The target is a DUF6578 domain-containing protein from Nocardiopsis: MRTGTAKGTAVVWVESLRLQCCGDPFSVGAQVEWYLLPAEPGDRAWLGEILDRRTLAGITHRQEHHAGSQEPEAVAGTVRRIRVVRCRYAEVRGSAQRALRPVPESTELAEASHVHGWESSAEGAQVVGYLVDLETAD

The starting binder is an antibody Fv: VH: EVQLVQSGAEVKKPGSSVKVSCKASGYTSDSNPFHWVRQAPGQGLEWIGEILPSDGKTNYNQKFKDRATLTVDKSTSTAYMELSSLRSEDTAVYYCARDFVSPLGMRVLAIWGQGTLVTVSS VL: DIQMTQSPSSVSASVGDRVTITCKASQGISNNVAWYQQKPGKSPKLLIYAGNRRMSGVPSRFSDSGSGTDFTLTISSLQPEDFATYFCQQGYSLPLTFGGGTKVEIK

Co-folded model of the target and the binder:
């Protein structure tokens, strides 16, 4: 998180589940107030299962939908860019457990001007989240 | 905002079939599966299967594979679960739910219908 | 199939008590556990998934912990609205499987 008078920039991971169940749709250019948590090594580890290293390294925060006295203060910002993250999942071949795993190299990022959590996908792909470039005003 | 509304309670005789509907309203997508889960009185939850609206592909719990049929009508955003050869032990509340996938492929059922009681008795 | 063994089956507690519910998976599932609350006559409600990811509106007194095979849901200070049945669910593989449930009752 940047301090001082300079504008800040955050690249925020937003899980599709949170938008699908409970979050408000949003657009490029919108003003938002979001609860943000710094991306921690654990967050990067599990996102690394679906994102390449360059994309992963750019992520600064994840969005949180907590209510309560222990939550961080909401961060005001302007949405500058939205990338929809889609991934395919398949059963591990030969697995008696029918476990689903990300298909290697299947992740696609697509620009969007507006998102609501229920974007259409090509057959087999699922929207798992969004990368949102947020301009903050310290 | 997304809601799943199920058809009403049913009383059935052993050996018959039941078909339960689940209509999704609000924002919806053909790319998220519908799931069906049942709960016998005083019992836990049991997964029946899932169907993906975009292509109609199904996955069934092997326990139900020979008796359950999942379908979807994309034009009305309505999923259906039909269970045949009913027995008294099929008496349960039947729920539909929408699948949400985390980045690690975890299946999470965040939106549930209100449930449909199916009673199987002579 | 992955079995989820949940304990206890019931607990009698008072408002303000700390309640701990455990689930054990029959194999490693990393952190692929979800926890649901169900009140009588209602459908299950998702509380927490994938390690401390609380759903909107779920109070911070609900937390989870664990990885691999052993998972815990904790209610740090029980409130009147928390008397319900709780289920764990593994989302690692199909078929999805649930713990047997824990009924939290007023002492």
């Amino acid at each position: 998180m940047r301090t001082g008078t300079a504008k800040g920039t955050a690249v925020v991971w937003v899980e599709s589940l949170r938008l699908q169940c409970c979050g408000d749709p949003f657009s490029v250019g919108a003003q938002v107030e979001w609860y943000l948590l710094p991306a921690e090594p654990g967050d990067r580890a599990w996102l690394g299962e679906i994102l390449d290293r360059r994309t992963l390294a750019g992520i600064t925060h994840r969005q949180e939908h907590h209510a309560g006295s222990q939550e961080p203060e909401a961060v005001a910002g302007t949405v500058r860019r939205i990338r929809v993250v889609r991934c395919r999942y398949a059963e591990v071949r030969g697995s008696a457990q029918r476990a689903l795993r990300p298909v290697p190299e299947s992740t696609e990022l697509a620009e969007a001007s507006h998102v609501h959590g229920w974007e259409s996908s090509a057959e087999g792909a699922q929207v798992v989240g969004y990368l949102v470039d947020l301009e903050t005003a310290d | 905002e997304v809601q799943l509304v199920q058809s009403g309670a049913e009383v059935k005789k052993p050996g018959s079939s039941v078909k339960v509907s689940c209509k999704a309203s609000g924002y919806t997508s053909d790319s998220n599966p519908f799931h069906w889960v049942r709960q016998a009185p005083g019992q836990g939850l049991e997964w029946i299967g899932e169907i993906l609206p975009s292509d109609g592909k199904t996955n069934y719990n092997q326990k139900f594979k020979d008796r359950a049929t999942l379908t979807v009508d994309k034009s009305t955003s309505t999923a259906y679960m039909e269970l045949s050869s009913l027995r008294s032990e099929d008496t349960a509340v039947y729920y539909c739910a929408r699948d949400f996938v985390s980045p690690l492929g975890m299946r999470v059922l965040a939106i549930w219908g209100q449930g449909t009681l199916v009673t199987v008795s002579s | 199939d992955i079995q989820m063994t949940q304990s206890p089956s019931s607990v009698s507690a008072s408002v303000g008590d700390r309640v701990t519910i455990t689930c054990k998976a029959s194999q490693g599932i990393s952190n692929n556990v979800a926890w649901y609350q169900q009140k009588p006559g209602k459908s299950p409600k998702l509380l927490i998934y994938a390690g401390n990811r609380r759903m909107s509106g779920v109070p911070s007194r609900f937390s989870d912990s664990g990885s691999g095979t052993d998972f815990t849901l904790t209610i740090s200070s029980l409130q009147p609205e928390d008397f319900a049945t709780y289920f764990c669910q593994q989302g690692y593989s199909l078929p999805l499987t649930f713990g047997g449930g824990t009924k939290v009752e007023i002492k």

Binder residues are marked HC (heavy chain) or LC (light chain) and numbered sequentially along each chain; unmarked residues are the target's. At the site, CDR-H3 meets helical residues Leu17 and Trp46 and strand residues Tyr89, Leu100 and Gln126. CDR-H1 covers the loop around Trp118, while the light chain reaches Glu15, Asp43 and the loop from Gln97 to Ala99. All structures and binding changes here are computed, not measured. Each variant is compared with its parent, the best design so far.

What happens with HC F100T + LC S56T? The pair is predicted to be tolerated, with about equal binding, and the parent stays. In CDR-H3, HC Thr100 touches Leu17 as the phenylalanine did and adds a hydrogen bond to Gln20. In CDR-L2, LC Thr56 keeps Cys22 but loses His65. Gains and losses may cancel.

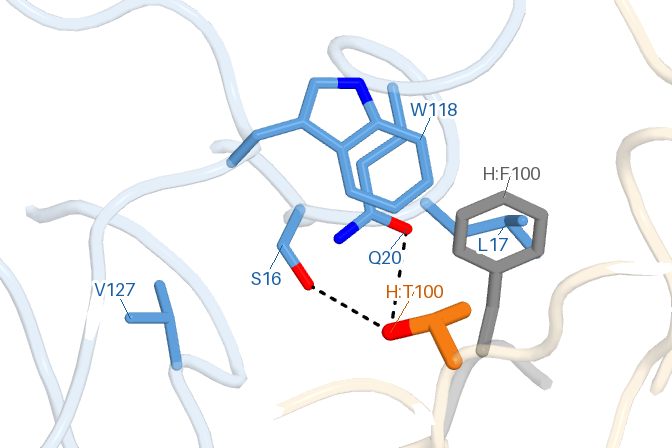
HC F100T is shown with the old side chain gray, the new one orange, and target residues, including Leu17 and Gln20, blue. In every panel, a dashed line is a polar contact in that particular model; a bond that most other predictions lack is treated as absent in the text.

How does HC V101L + LC S93I fare? It is predicted to bind about as well as the parent and is not kept. HC Leu101 adds Leu100 to the valine's contacts with Tyr89 and Gln126. In CDR-L3, LC Ile93 gains contact with Arg98 but, lacking a hydroxyl, gives up the hydrogen bond to the Gln97 backbone. HC Ser31 also loses its bond to Ser121.

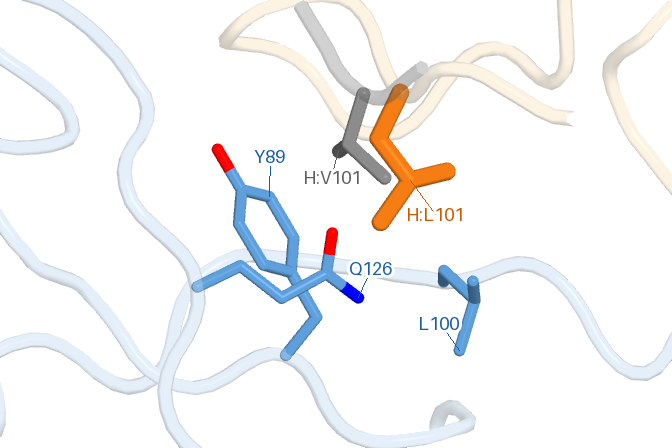
HC V101L appears with Tyr89, Leu100 and Gln126.

What about HC S31R + LC Y92I? This variant is a poorer predicted binder. In CDR-H1, HC Arg31 exchanges the serine's hydrogen bond to the Ser121 backbone for one from its own backbone to Gln126. LC Ile92 only grazes Ala99, where the tyrosine rested. Either replacement could be responsible.

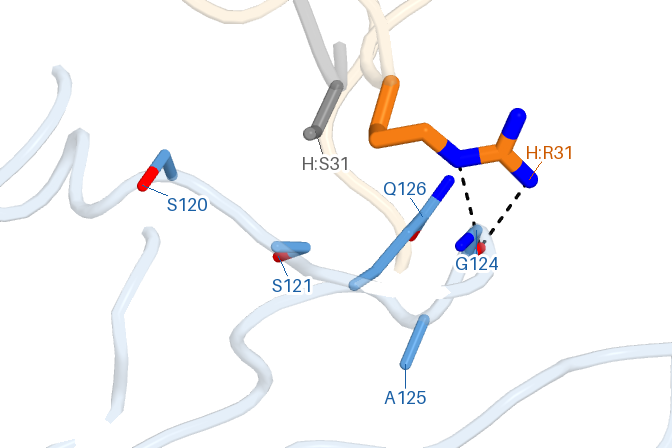
HC S31R is drawn with Ser121 and Gln126.

And HC S31F alone? It is expected to reduce affinity. The ring lies against Gly124 and the backbone bonds to Gln126, but the Ser121 bond disappears, as does the contact between HC Tyr27 and Pro25. A small polar side chain probably suits this target loop better than a bulky one.

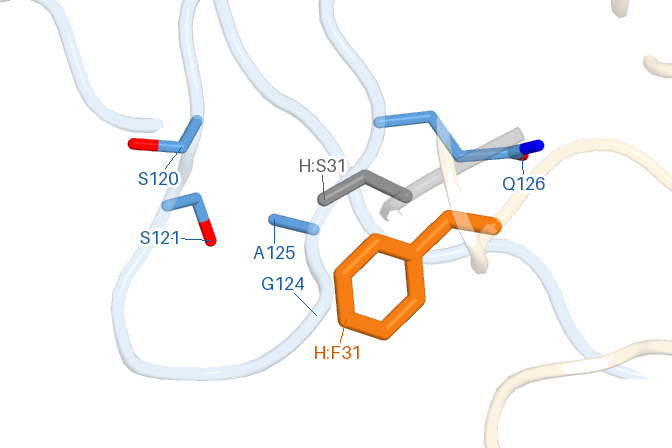
HC S31F is shown near Ser121, Gly124 and Gln126.

What does HC G105K do in CDR-H3? The variant is predicted to bind worse. The glycine hardly reaches Tyr89, whereas the lysine lies along Tyr89 and Leu100 and hydrogen-bonds to Gln126. These added contacts do not explain the result. Contacts with Pro25 and Glu123 are lost elsewhere, and the binder loop may need glycine's backbone freedom.

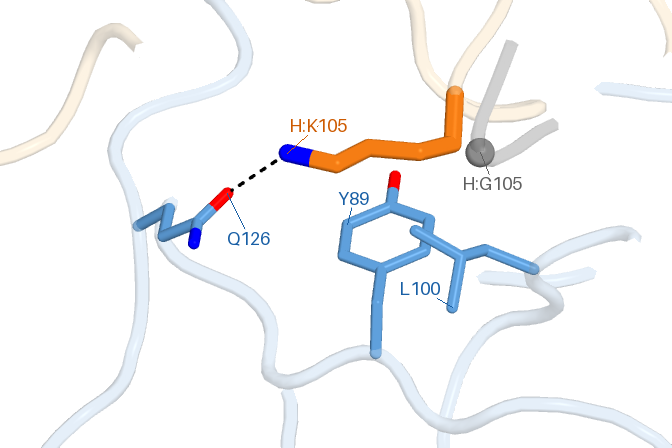
HC G105K is pictured with Tyr89, Leu100 and Gln126.

How does HC V101I + HC A110P compare? It is a better predicted binder and becomes the parent. Both CDR-H3 positions keep their partners, Tyr89 and Gln126 for HC Ile101 and Leu17 for HC Pro110. Elsewhere, HC Ser31 settles against Ser121 and HC Ile111 against Trp118. Isoleucine offers more nonpolar surface and proline may stiffen the loop, but their effects cannot be separated.

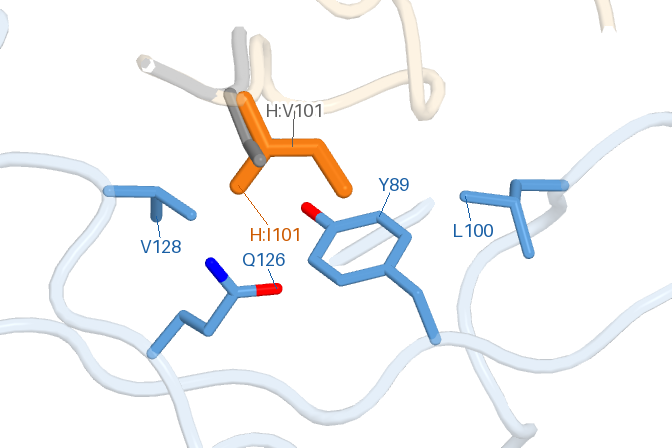
HC V101I appears among Tyr89, Leu100, Gln126 and Val128.

What follows from HC F100Q? This replacement is expected to enhance affinity, and it is carried forward. In the parent, the phenylalanine presses against Glu15, Ser16 and Leu17. Glutamine retains Leu17 and hydrogen-bonds to Ser16, Gln20 and the Val127 backbone. A large aromatic ring seems a poor match for such polar surroundings.

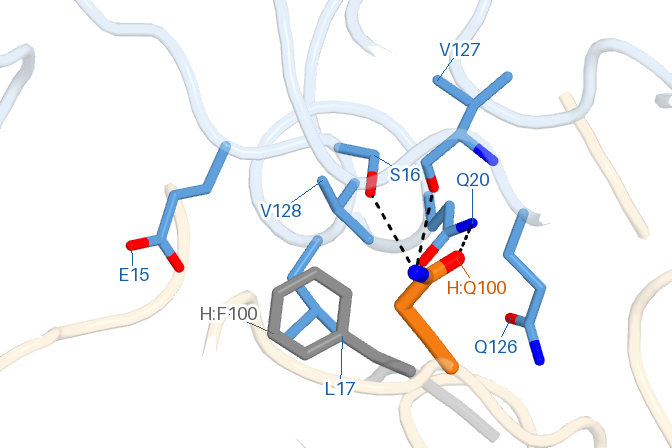
HC F100Q is drawn with Ser16, Leu17, Gln20 and Val127.

Where does HC Q100G + HC L104T lead? The pair is predicted to be advantageous and gives the new parent. HC Gly100 surrenders the glutamine's hydrogen bonds and only brushes Leu17 and Gln20. HC Thr104 stays on Trp46, drops the leucine's contact with Glu49 and bonds through its backbone to Arg101. Nearby, HC Asp99 gains a hydrogen bond to Gln126, and the HC Ser102 backbone regains one to Tyr89. The loop may sit better as a whole, though neither replacement can take sole credit.

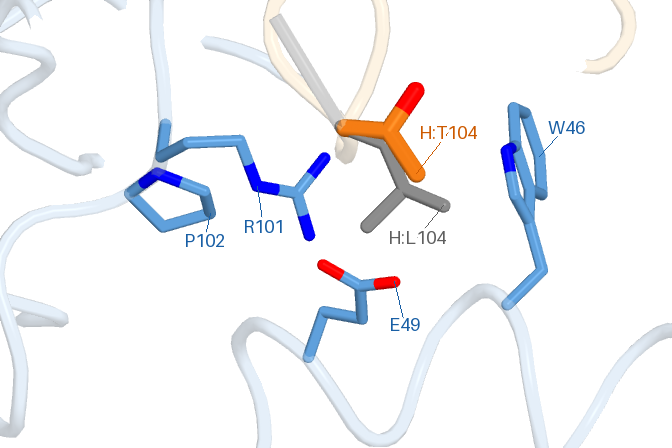
HC L104T is shown with Trp46, Glu49 and Arg101.

What is the effect of HC T28N + LC Y49A? Predicted binding is essentially unchanged, so the parent remains. In CDR-H1, HC Asn28 skims Trp118 and Ser120, as the threonine did. In the framework, LC Ala49 loses the tyrosine's hydrogen bond to Glu15 and most of its contact with Leu17. New interactions, including a salt bridge from LC Arg54 to Glu64, may compensate.

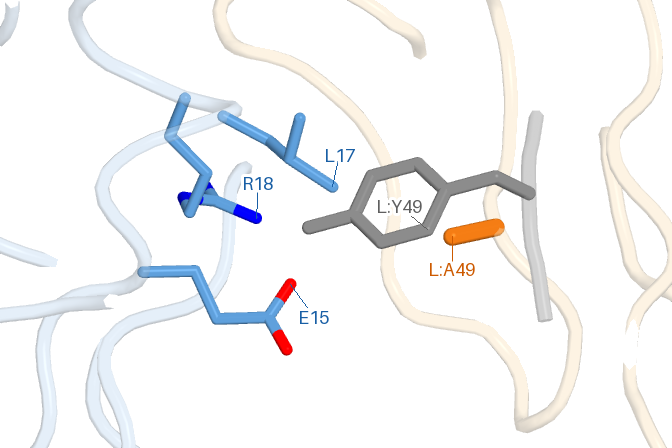
LC Y49A appears beside Glu15, Leu17 and Arg18.

How does the design respond to HC S31G + HC P33L? It is expected to be a weaker binder. HC Gly31 loses the serine's hydrogen bond and close contact with Ser121, while HC Leu33, like the proline, scarcely meets Gln126. This fits a preference for serine, although adding glycine and removing proline could also loosen CDR-H1.

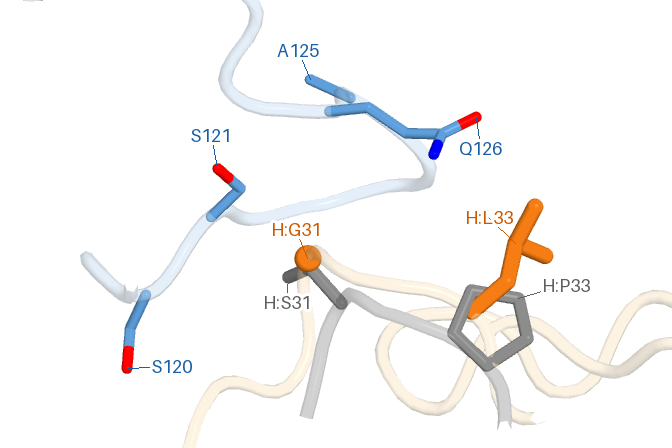
HC S31G + HC P33L is pictured with Ser120, Ser121, Ala125 and Gln126.

What comes of HC N32Y + HC P103F? The combination is predicted to be damaging. HC Tyr32 stays against Trp118 and adds a hydrogen bond to the Glu119 backbone. HC Phe103 keeps Trp46 and the backbone bond to Tyr89 but loses the proline's contacts with Trp13 and Glu15. The bond from HC Asp99 to Gln126 goes too. CDR-H3 may fit less well, but either replacement could contribute.

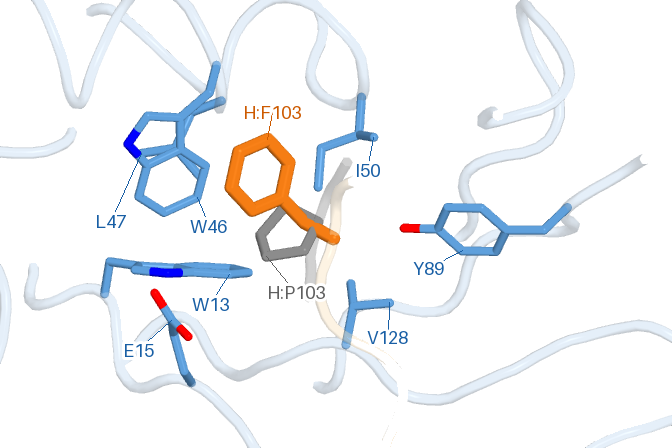
HC P103F is drawn among Trp13, Glu15, Trp46 and Tyr89.

And HC P103W + LC R54T? This variant is predicted to bind worse. HC Trp103 keeps the proline's partners, yet neighboring HC Ser102 loses its backbone bond to Tyr89. LC Thr54 preserves the backbone bond to Arg18 but leaves His66. Both variants with an aromatic in place of HC Pro103 fall behind, suggesting that its compact ring helps shape the loop, though neither isolates that replacement.

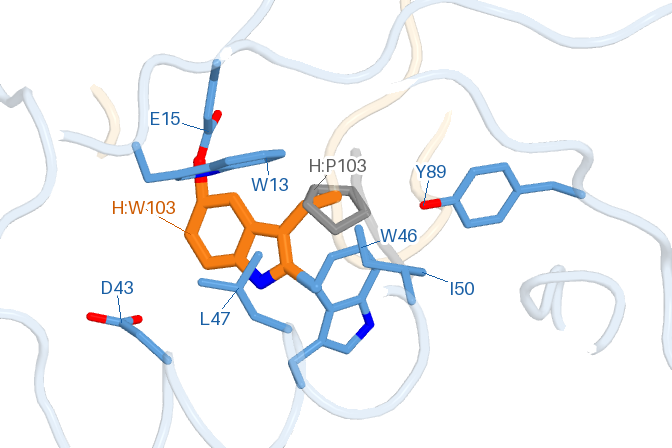
HC P103W is shown with Trp13, Glu15, Trp46 and Tyr89.

What does HC R107G bring? It is a far poorer predicted binder. The arginine in CDR-H3 leans on Leu100, whereas glycine has no lasting contact with the target. HC Asp99 also loses Gln126, and HC Ile101 loses Tyr89. The long side chain probably supports the surrounding loop as well as covering Leu100.

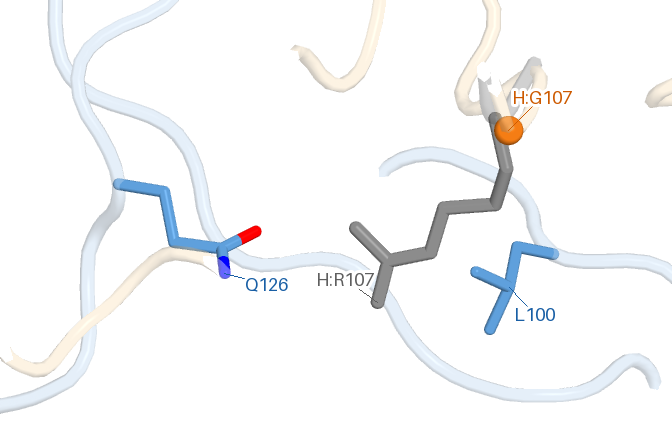
HC R107G appears with Leu100 and Gln126.

How does HC T104L + LC N32F turn out? It is predicted to be tolerated, without a gain, and is not adopted. The restored leucine touches Trp46 and Glu49 but lacks the backbone bond to Arg101. In CDR-L1, LC Phe32 just grazes Arg101, where the asparagine made no consistent contact. This hints that HC Q100G mattered more in the earlier pair, although the light-chain replacement clouds the comparison.

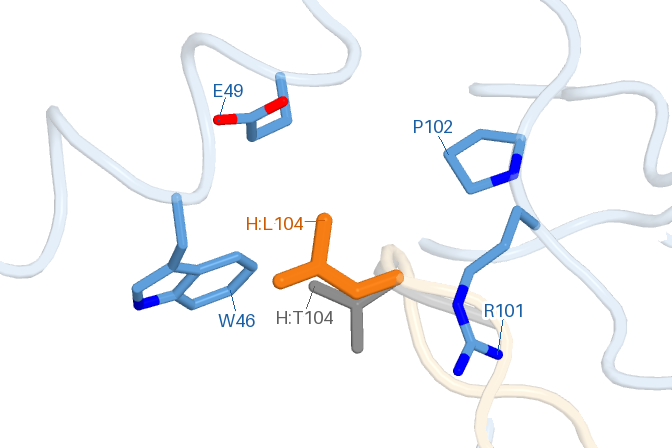
HC T104L is pictured with Trp46, Glu49 and Arg101.

The best design overall carries HC F100G + HC V101I + HC L104T + HC A110P. It is expected to be a far stronger binder than the start, and its interface is modelled with confidence.

Its sequence is: VH: EVQLVQSGAEVKKPGSSVKVSCKASGYTSDSNPFHWVRQAPGQGLEWIGEILPSDGKTNYNQKFKDRATLTVDKSTSTAYMELSSLRSEDTAVYYCARDGISPTGMRVLPIWGQGTLVTVSS VL: DIQMTQSPSSVSASVGDRVTITCKASQGISNNVAWYQQKPGKSPKLLIYAGNRRMSGVPSRFSDSGSGTDFTLTISSLQPEDFATYFCQQGYSLPLTFGGGTKVEIK

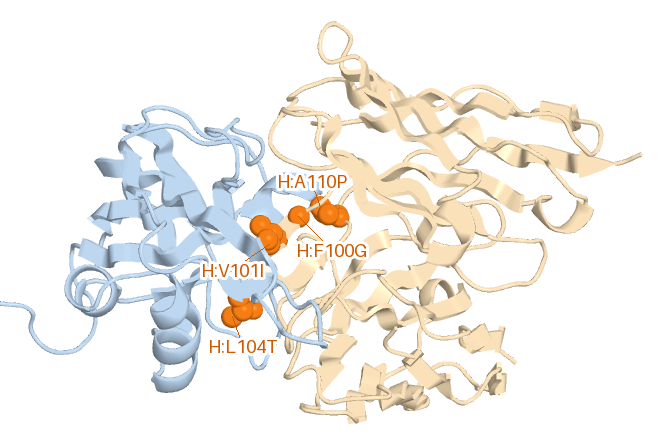
The whole final complex shows the target in pale blue, the binder in pale orange and the side chains that differ from the start as orange spheres.

For this target, the predictions favor a well-shaped CDR-H3 over simply adding contacts. They favor a long side chain, HC Arg107, on Leu100; a branched nonpolar one, HC Ile101, on Tyr89 and Gln126; and compact rings, HC Pro103 on Trp13 and Trp46 and HC Pro110 on Leu17. At HC position 100, glutamine outranks phenylalanine, and glycine paired with HC Thr104 ranks higher still. Around that core, the preferred model keeps small, polar HC Ser31 on Ser121, CDR-H1 over Trp118, and positively charged LC Arg53 paired with Glu15 and Asp43, though that arginine is never varied. The predictions argue against bulk at HC position 31, lysine in place of HC Gly105, probably aromatics in place of HC Pro103, and above all cutting HC Arg107 back to glycine.